# Interface mutations in an antibody Fv against a GIY-YIG domain-containing protein

The starting antibody covered a helix of the target, a GIY-YIG domain-containing protein, together with the acidic loop following it, the arginine-bearing N-terminus and the nonpolar C-terminal residues.

Target sequence: MRIRQPCVYILASGRNGTLYTGVTSNLPARIWQHRNDVVEGFSHRYQVHMLVWYEVHELMESAISREKAIKKWNRAWKLGLIEKTNPCWCDLYPDLIP

Starting design: VH: QVQLVQSGAEVKKPGASVKVSCKASGYTLTGYLVHWVRQAPGQGLEWIGEFVTARNEANYNEKFKSKATMTVDTSTNTAYMELSSLRSEDTAVYYCASMKYKSENELNNYWGQGTLVTVSS VL: DIQMTQSPSSLSASVGDRVTITCSASSSVFIVYWYQQKPGKAPKLLIYDVDILQSGVPSRFSGSGSGTDYTFTISSLQPEDIATYYCQQLLYIPRTFGQGTKVEIK

Predicted starting complex, target first:
Amino acid sequence: MRIRQPCVYILASGRNGTLYTGVTSNLPARIWQHRNDVVEGFSHRYQVHMLVWYEVHELMESAISREKAIKKWNRAWKLGLIEKTNPCWCDLYPDLIP
Amino acid sequence: QVQLVQSGAEVKKPGASVKVSCKASGYTLTGYLVHWVRQAPGQGLEWIGEFVTARNEANYNEKFKSKATMTVDTSTNTAYMELSSLRSEDTAVYYCASMKYKSENELNNYWGQGTLVTVSS
Amino acid sequence: DIQMTQSPSSLSASVGDRVTITCSASSSVFIVYWYQQKPGKAPKLLIYDVDILQSGVPSRFSGSGSGTDYTFTISSLQPEDIATYYCQQLLYIPRTFGQGTKVEIK
């Protein structure tokens, strides 16, 4: 059985680059959509494709609430969140694909 | 009103080239991914490649990399695929299709009507 | 290249029957589309991203699966469902199609 899990995620254009915060019910598929430049409103943001942080939630409501909070944070707080678990700014997408 | 319209059927001799057009109406191809797919008579679907309009770049199936050239002209809202060095085994219906996610759970996906290319000596 | 193998290659069923088509990938994938194609017509997308129903597609169509094994189901076959059905994986380039499954009414 496949289990979809609500996630909050942050994409970056590179280390200390442009950041995008999103929420999804299917993280692997959503990141695939971003990386293939097939999403609405992302035609000029193809360089904001690197998955640098994500957080799994049990409820979509919790994920949405978290996403809204992070979007209001100043940049320094977002950078701190990323660097706490991903100090190398490694692309996390390979961990999601087989 | 939203549609992809392809150019008409072509009959070619081996060694010739053909350029198939795929014009979008009712929406702009900007931001869409444009796929090209072929279907030989009585056969299944075969993916040729895609043009990523956001990057102005093509990704080809390696099998077709030396045969197909894909472009998009944003000023005329038209995608093109040129096939070179045609052989009889290239006889097929060629489809274009465009796709774009409006959200993670909403996909725009439009198909052209197909263009028959017949290659015969 | 990822091979997508459909089963069965053809089937015949009665109106109202549940129809199941499977698609097996040679390696794990998670971006899978299902198409319907009627003779002389372009393919029509029915299901995308494994299990999401395209707008305007009847609810009797569904998709499921994970890893290498994917299933397309018509819960109650209707006469207008006579067609050939294709799966496609889009995780990897080339975005390979299955060989198709021809569905007929008895």

All structures, and every gain, loss or preservation of binding, were computed rather than measured. Numbering is sequential along each chain. Antibody residues are marked VH or VL, and unmarked residues belong to the target. Each design was built on the current lead, initially the starting design.

## VH Val52Lys and VL Ile52Lys

VH Val52 grazed Asn36 and Asp37, while VL Ile52 had no stable contact. The double lysine variant's predicted grip was about as tight as before, and it was not kept. VH Lys52 rested against Asn36, but the closer contact brought no evident benefit.

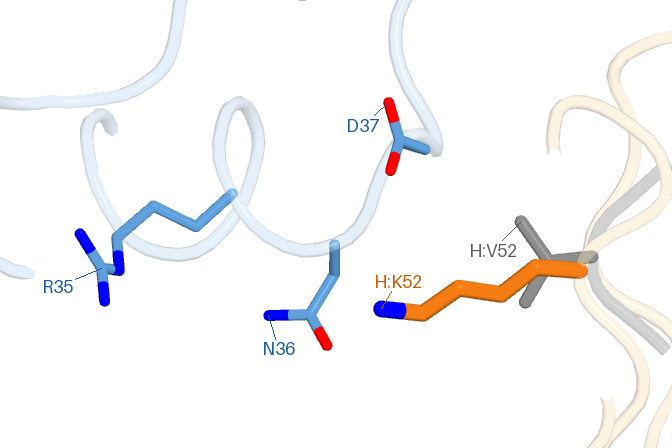
VH Val52Lys beside Arg35, Asn36 and Asp37, with the old side chain gray, the new one orange and target residues blue. Each close-up shows one of several predicted models, with close polar atoms joined by dashes; some don't hold up in repeat predictions, and the text doesn't count them.

## VL Ser28Trp, Ile31Tyr, Asp51Trp and Leu91Met

VL Ser28 and VL Leu91 touched Pro98, VL Ile31 lay against Ala29 and Trp32, and VL Asp51 formed salt bridges with Arg2 and Arg4. Following these mutations, the complex showed severely impaired predicted binding. The antibody could not be placed reliably, so crowding by larger rings and loss of the negative charge remained only possible causes.

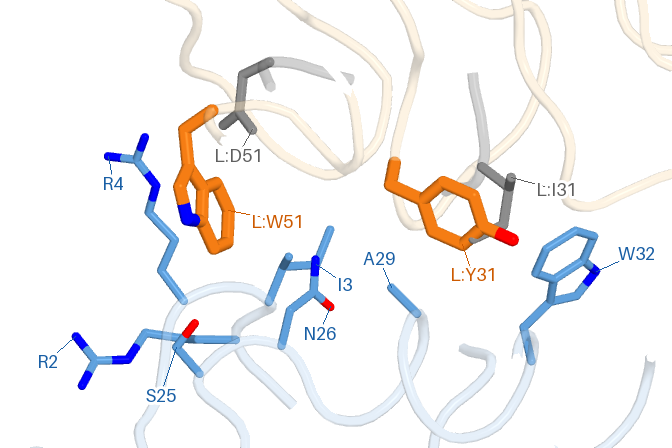
VL Asp51Trp and VL Ile31Tyr with Arg2, Arg4, Ala29 and Trp32.

## VH Arg55Tyr and VL Phe30Tyr

VH Arg55 formed a salt bridge with Asp37 and a hydrogen bond to His49, and VL Phe30 covered Pro28, Ala29, Ile97 and Pro98. Relative to the current lead, predicted binding deteriorated sharply. Both tyrosines found backbone hydrogen bonds, VH Tyr55 to Arg35 and VL Tyr30 to Leu96, but these probably could not replace the lost charge pair.

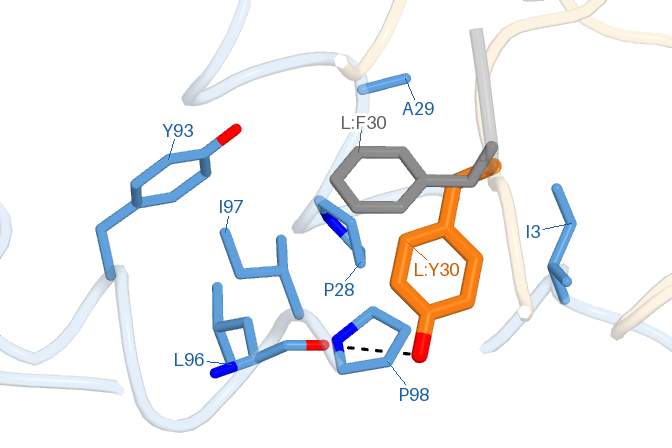
VL Phe30Tyr among Pro28, Leu96, Ile97 and Pro98.

## VH Leu33Ser and Tyr101Ile

VH Leu33 touched Val38. VH Tyr101, in CDR-H3, contacted Trp32, Gln33, Val38 and Val39, and its backbone paired with those of Val38 and Glu40. The variant's modelled grip was far looser. VH Ile101 kept the backbone bonds but lost Trp32, and VH Ser33 scarcely reached Val38, suggesting that the smaller side chains covered this patch poorly.

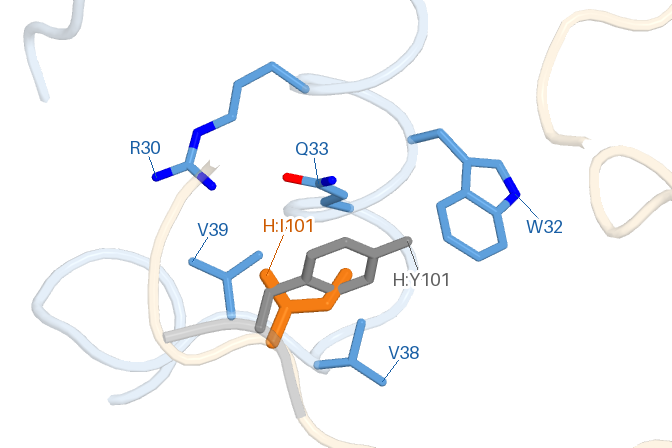
VH Tyr101Ile with Trp32, Gln33, Val38 and Val39.

## VH Gly31Leu and Tyr101Asn, VL Val50Ile and Asp51Glu

VH Gly31 brushed Asp37 and VH Tyr101 spanned the helix and loop, while VL Val50 touched Arg2 and VL Asp51 paired with Arg2 and Arg4. Following the mutations, computed binding was greatly impaired. VH Asn101 lost Trp32 and Val39, and both VL positions lost Arg2. Either region could have accounted for the decline.

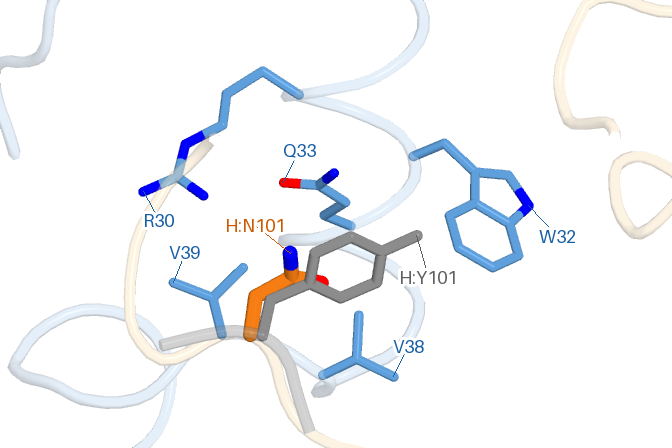
VH Tyr101Asn with Trp32, Gln33, Val38 and Val39.

## VH Val52Lys and Met99Pro

VH Val52 only skimmed Asn36 and Asp37, as VH Met99 did Trp32. Relative to the current lead, predicted binding improved, and both mutations were carried forward.

VH Lys52 met Asn36, and VH Pro99 lightly touched Val38. In CDR-H1, VH Gly31 and VH Tyr32 engaged His44, and VH Leu33 paired its backbone with that of Asp37. Because the lysine had brought no gain in its earlier pairing, the proline may have helped, alone or with it, by shaping the neighboring loops.

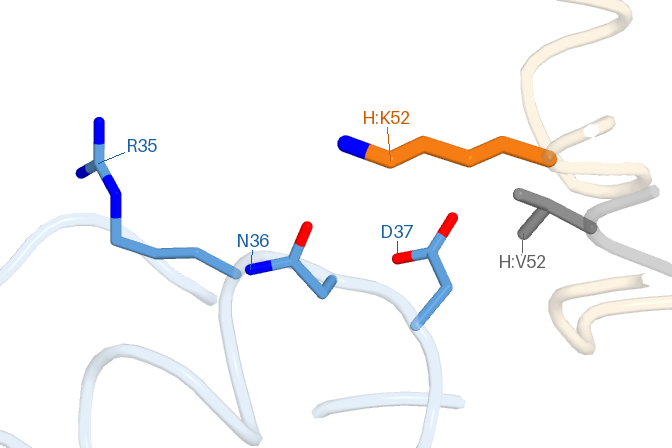
VH Val52Lys with Arg35, Asn36 and Asp37.

## VH Thr30Ser and VL Val32Ile

Neither VH Thr30 nor VL Val32 contacted the target consistently. The variant's predicted grip was essentially no tighter or looser, and the lead stood. The new residues also lacked stable contacts, which may explain why these conservative changes were tolerated.

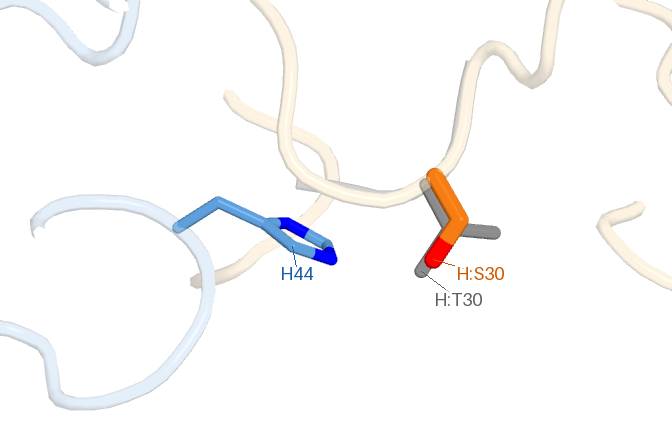
VH Thr30Ser with His44.

## VH Arg55Tyr and VL Leu91Gln

VH Arg55 now hydrogen-bonded to Gln47, His49 and the Arg35 backbone, besides pairing with Asp37. VL Leu91 grazed Trp32 and the C-terminal residues. Following both mutations, the complex showed much weaker predicted binding. VH Tyr55 still reached Asp37 and Gln47, but lacked the salt bridge and the other hydrogen bonds, a likely cost of removing the guanidinium group.

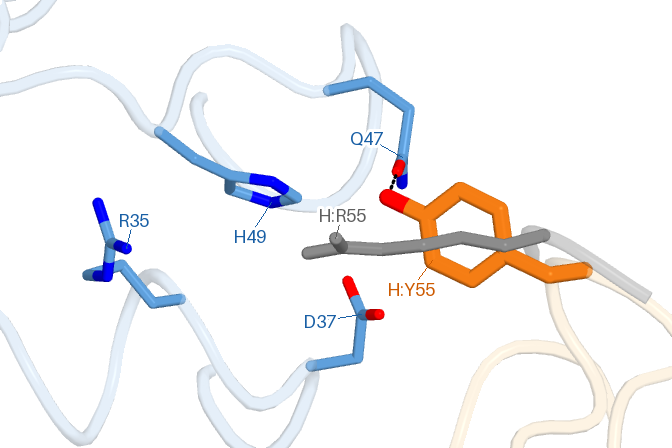
VH Arg55Tyr with Arg35, Asp37, Gln47 and His49.

## VH Gly31Val and Lys52Glu, VL Phe30Ala and Leu90Pro

The backbones of VH Gly31 and VL Leu90 hydrogen-bonded to His44 and Trp32, respectively. VH Lys52 touched Asn36, and VL Phe30 covered the patch around Pro28 and Pro98. Against the current lead, computed binding deteriorated greatly. No dependable arrangement of the complex emerged. Ring removal, backbone strain and a new acid near Asp37 were all plausible penalties.

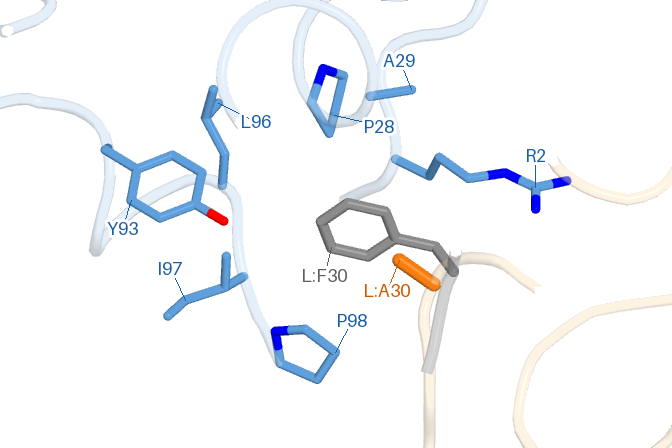
VL Phe30Ala, overlaid on the current lead's pose, with Pro28, Ala29, Ile97 and Pro98.

## VH Glu104Leu and VL Ser28Leu

VH Glu104 hydrogen-bonded to Thr24 and Ser25 and lay against Arg30, while VL Ser28 touched Pro98. The double leucine variant's expected grip was much looser. VL Leu28 retained Pro98, whereas VH Leu104 made only glancing contacts. The likelier cause was the loss of a carboxylate suited to the target's hydroxyl and backbone donors.

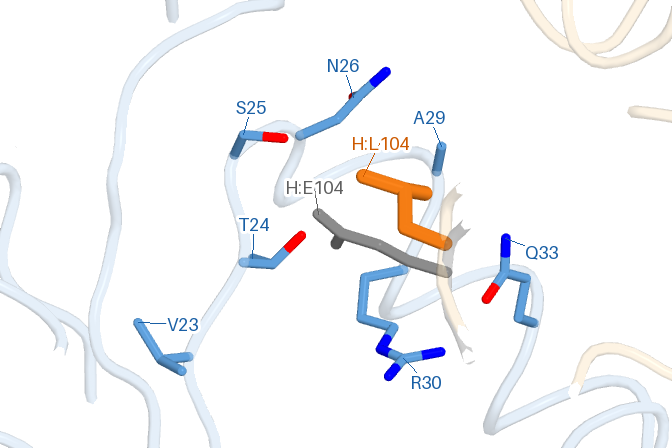
VH Glu104Leu with Thr24, Ser25, Arg30 and Gln33.

## VH Tyr101Phe, Ser103Gly and Asn109Tyr, VL Ile93Pro

VH Tyr101 contacted Trp32, Gln33, Val38 and Val39, and VH Ser103 brushed Arg30. The other two residues had no lasting contacts. Following these mutations, the complex showed improved predicted binding, and this design became the current lead.

VH Phe101 kept Gln33, Val38 and the backbone bonds but lost Trp32 and Val39, so those losses alone were unlikely to explain the earlier isoleucine and asparagine results. VH Pro99 settled against Val38, and new hydrogen bonds joined VH Lys52 to Arg35 and VH Glu104 to Gln33. CDR-H3 may have seated better, although no single mutation could be credited.

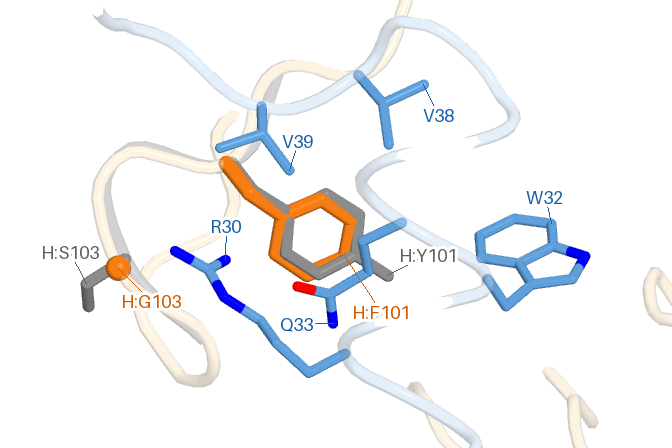
VH Tyr101Phe and VH Ser103Gly with Arg30, Trp32, Gln33 and Val38.

## VH Lys52Val, Pro99Leu, Phe101Tyr and Gly103Ser

VH Lys52 engaged Arg35 and Asn36, VH Pro99 and VH Phe101 shared Val38, and VH Gly103 skimmed Arg30. Relative to the current lead, modelled binding deteriorated. VH Leu99 kept Val38 and VH Tyr101 regained Trp32, but CDR-H1 released His44 and Glu40. This was consistent with a loop-positioning role for the proline, though the accompanying reversions could also have contributed.

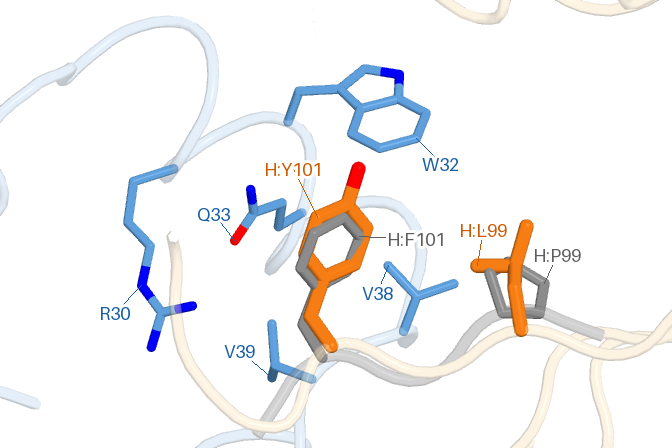
VH Phe101Tyr and VH Pro99Leu with Trp32, Gln33 and Val38.

## VL Phe30Trp and Tyr92Gln

VL Phe30 lay against Pro28, Ile97 and Pro98, while VL Tyr92 touched Ile97 and hydrogen-bonded to the Pro98 backbone. The variant's predicted grip was looser than before. VL Trp30 reached Arg2, Trp32 and Tyr93 but left Ile97, VL Gln92 disengaged, and VL Ser28 and VL Leu91 lost Pro98. A weaker hold on the C-terminus probably outweighed the larger ring's reach.

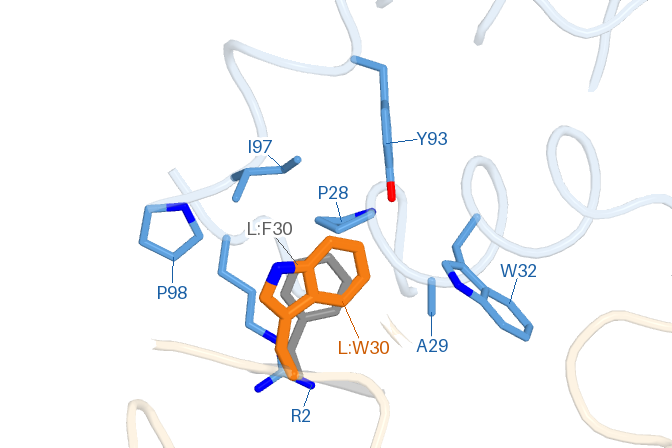
VL Phe30Trp with Arg2, Pro28, Trp32, Tyr93 and Pro98.

## VL Val32Ile and Val50Glu

In the current lead, neither valine maintained a target contact. Following the two mutations, computed binding improved, and both were kept. VL Glu50, in CDR-L2, formed salt bridges with Arg2 and Arg4, and the VL Asp49 backbone bonded to Arg4. VL Ile32 made no stable contact and had appeared in a neutral design, so charge pairing by the glutamate was the likelier source of the gain.

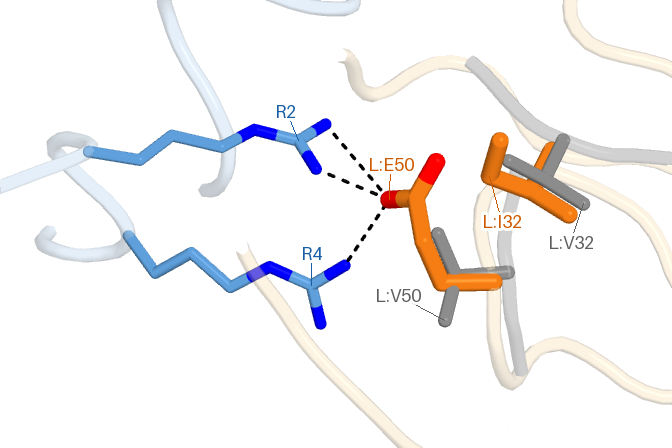
VL Val50Glu and VL Val32Ile with Arg2 and Arg4.

## VH Gly103Lys and VL Ser28Pro

VH Gly103 grazed Arg30, and VL Ser28 touched Pro98. Relative to the current lead, predicted binding persisted almost unchanged, and neither mutation was adopted. The replacements made the same contacts, suggesting some freedom in side-chain choice at these positions.

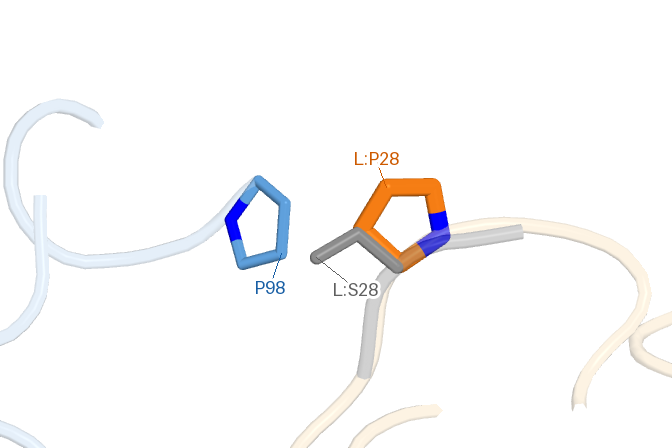
VL Ser28Pro beside Pro98.

## VH Leu33Val and Lys102His

VH Leu33 rested on Val38 and shared a backbone hydrogen bond with Asp37, while VH Lys102 brushed Glu40. The variant's computed grip was far looser. VH Val33 retained only marginal contacts, VH His102 had no steady partner, and VH Lys52 and VH Glu104 each lost hydrogen bonding. Like serine earlier, valine may have been too short to brace against Val38.

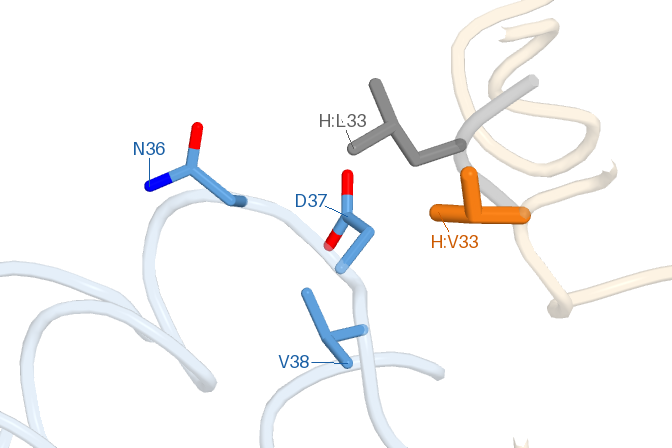
VH Leu33Val with Asn36, Asp37 and Val38.

## VH Arg55Tyr and VL Tyr33Gly

VH Arg55 linked Arg35, Asp37, Gln47 and His49, whereas VL Tyr33 only skimmed Trp32. Following these mutations, the complex showed heavily impaired predicted binding. VH Tyr55 held only Gln47, and VH Leu33 and VH Lys52 lost hydrogen bonds nearby. The missing salt bridge was again a likely cause, although removing the VL ring may also have loosened the binding site.

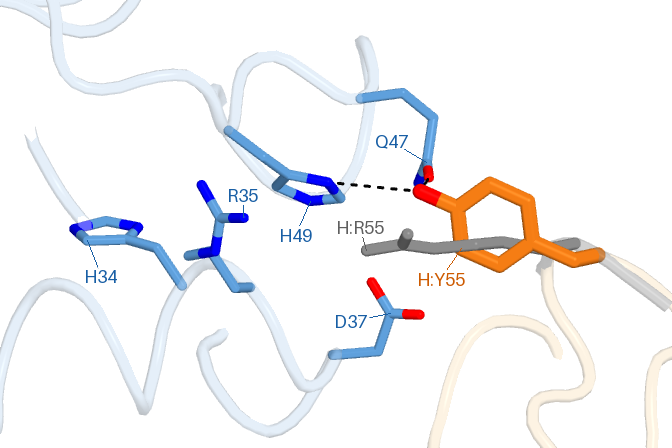
VH Arg55Tyr with Arg35, Asp37, Gln47 and His49.

## VH Phe101Tyr and VL Glu50Val

VH Phe101 contacted Gln33 and Val38, and VL Glu50 paired with Arg2 and Arg4. Relative to the current lead, expected binding deteriorated. VH Tyr101 recovered Trp32 and Val39, but VL Val50 hardly reached Arg2. The added ring contacts apparently did not compensate for the lost salt bridges.

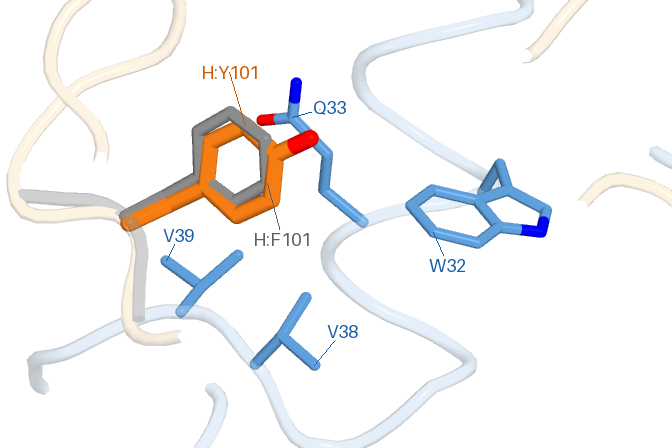
VH Phe101Tyr with Trp32, Gln33, Val38 and Val39.

## The final design and the target's preferences

The best design carried VH Val52Lys, Met99Pro, Tyr101Phe, Ser103Gly and Asn109Tyr, with VL Val32Ile, Val50Glu and Ile93Pro. It was predicted to bind far better than the starting design, and its interface was modelled with confidence.

Final design: VH: QVQLVQSGAEVKKPGASVKVSCKASGYTLTGYLVHWVRQAPGQGLEWIGEFKTARNEANYNEKFKSKATMTVDTSTNTAYMELSSLRSEDTAVYYCASPKFKGENELNYYWGQGTLVTVSS VL: DIQMTQSPSSLSASVGDRVTITCSASSSVFIIYWYQQKPGKAPKLLIYDEDILQSGVPSRFSGSGSGTDYTFTISSLQPEDIATYYCQQLLYPPRTFGQGTKVEIK

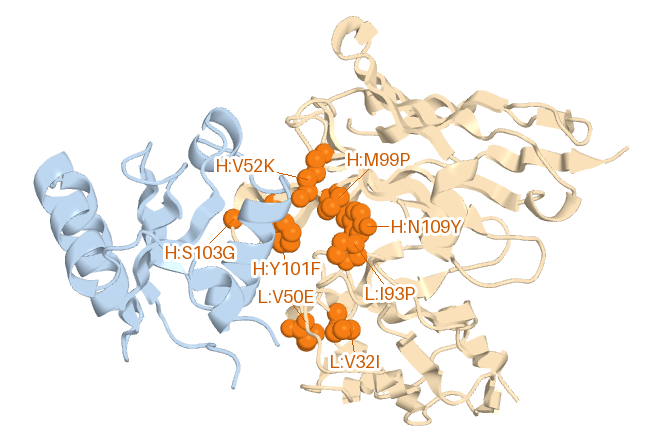
The final complex, with the target pale blue, the antibody pale orange and side chains that differ from the start as orange spheres.

The predictions favored charged side chains matched to separate polar sites: arginine at VH 55 for Asp37, glutamate at VH 104 for Thr24 and Ser25, and acids at VL 50 and VL 51 for Arg2 and Arg4. Around Val38, they favored leucine at VH 33 and an aromatic residue at VH 101 with its backbone paired to the target loop, supported by VH Lys52 together with VH Pro99. At the C-terminus, they favored the rings of VL Phe30 and VL Tyr92.

Because mutations were made in groups, these individual preferences remained inferences. The predictions disfavored designs that neutralized the charged anchors, shortened VH 33, removed the ring at VH 101 or introduced several bulky VL residues together. New contacts generally did not make up for lost salt bridges or hydrogen bonds.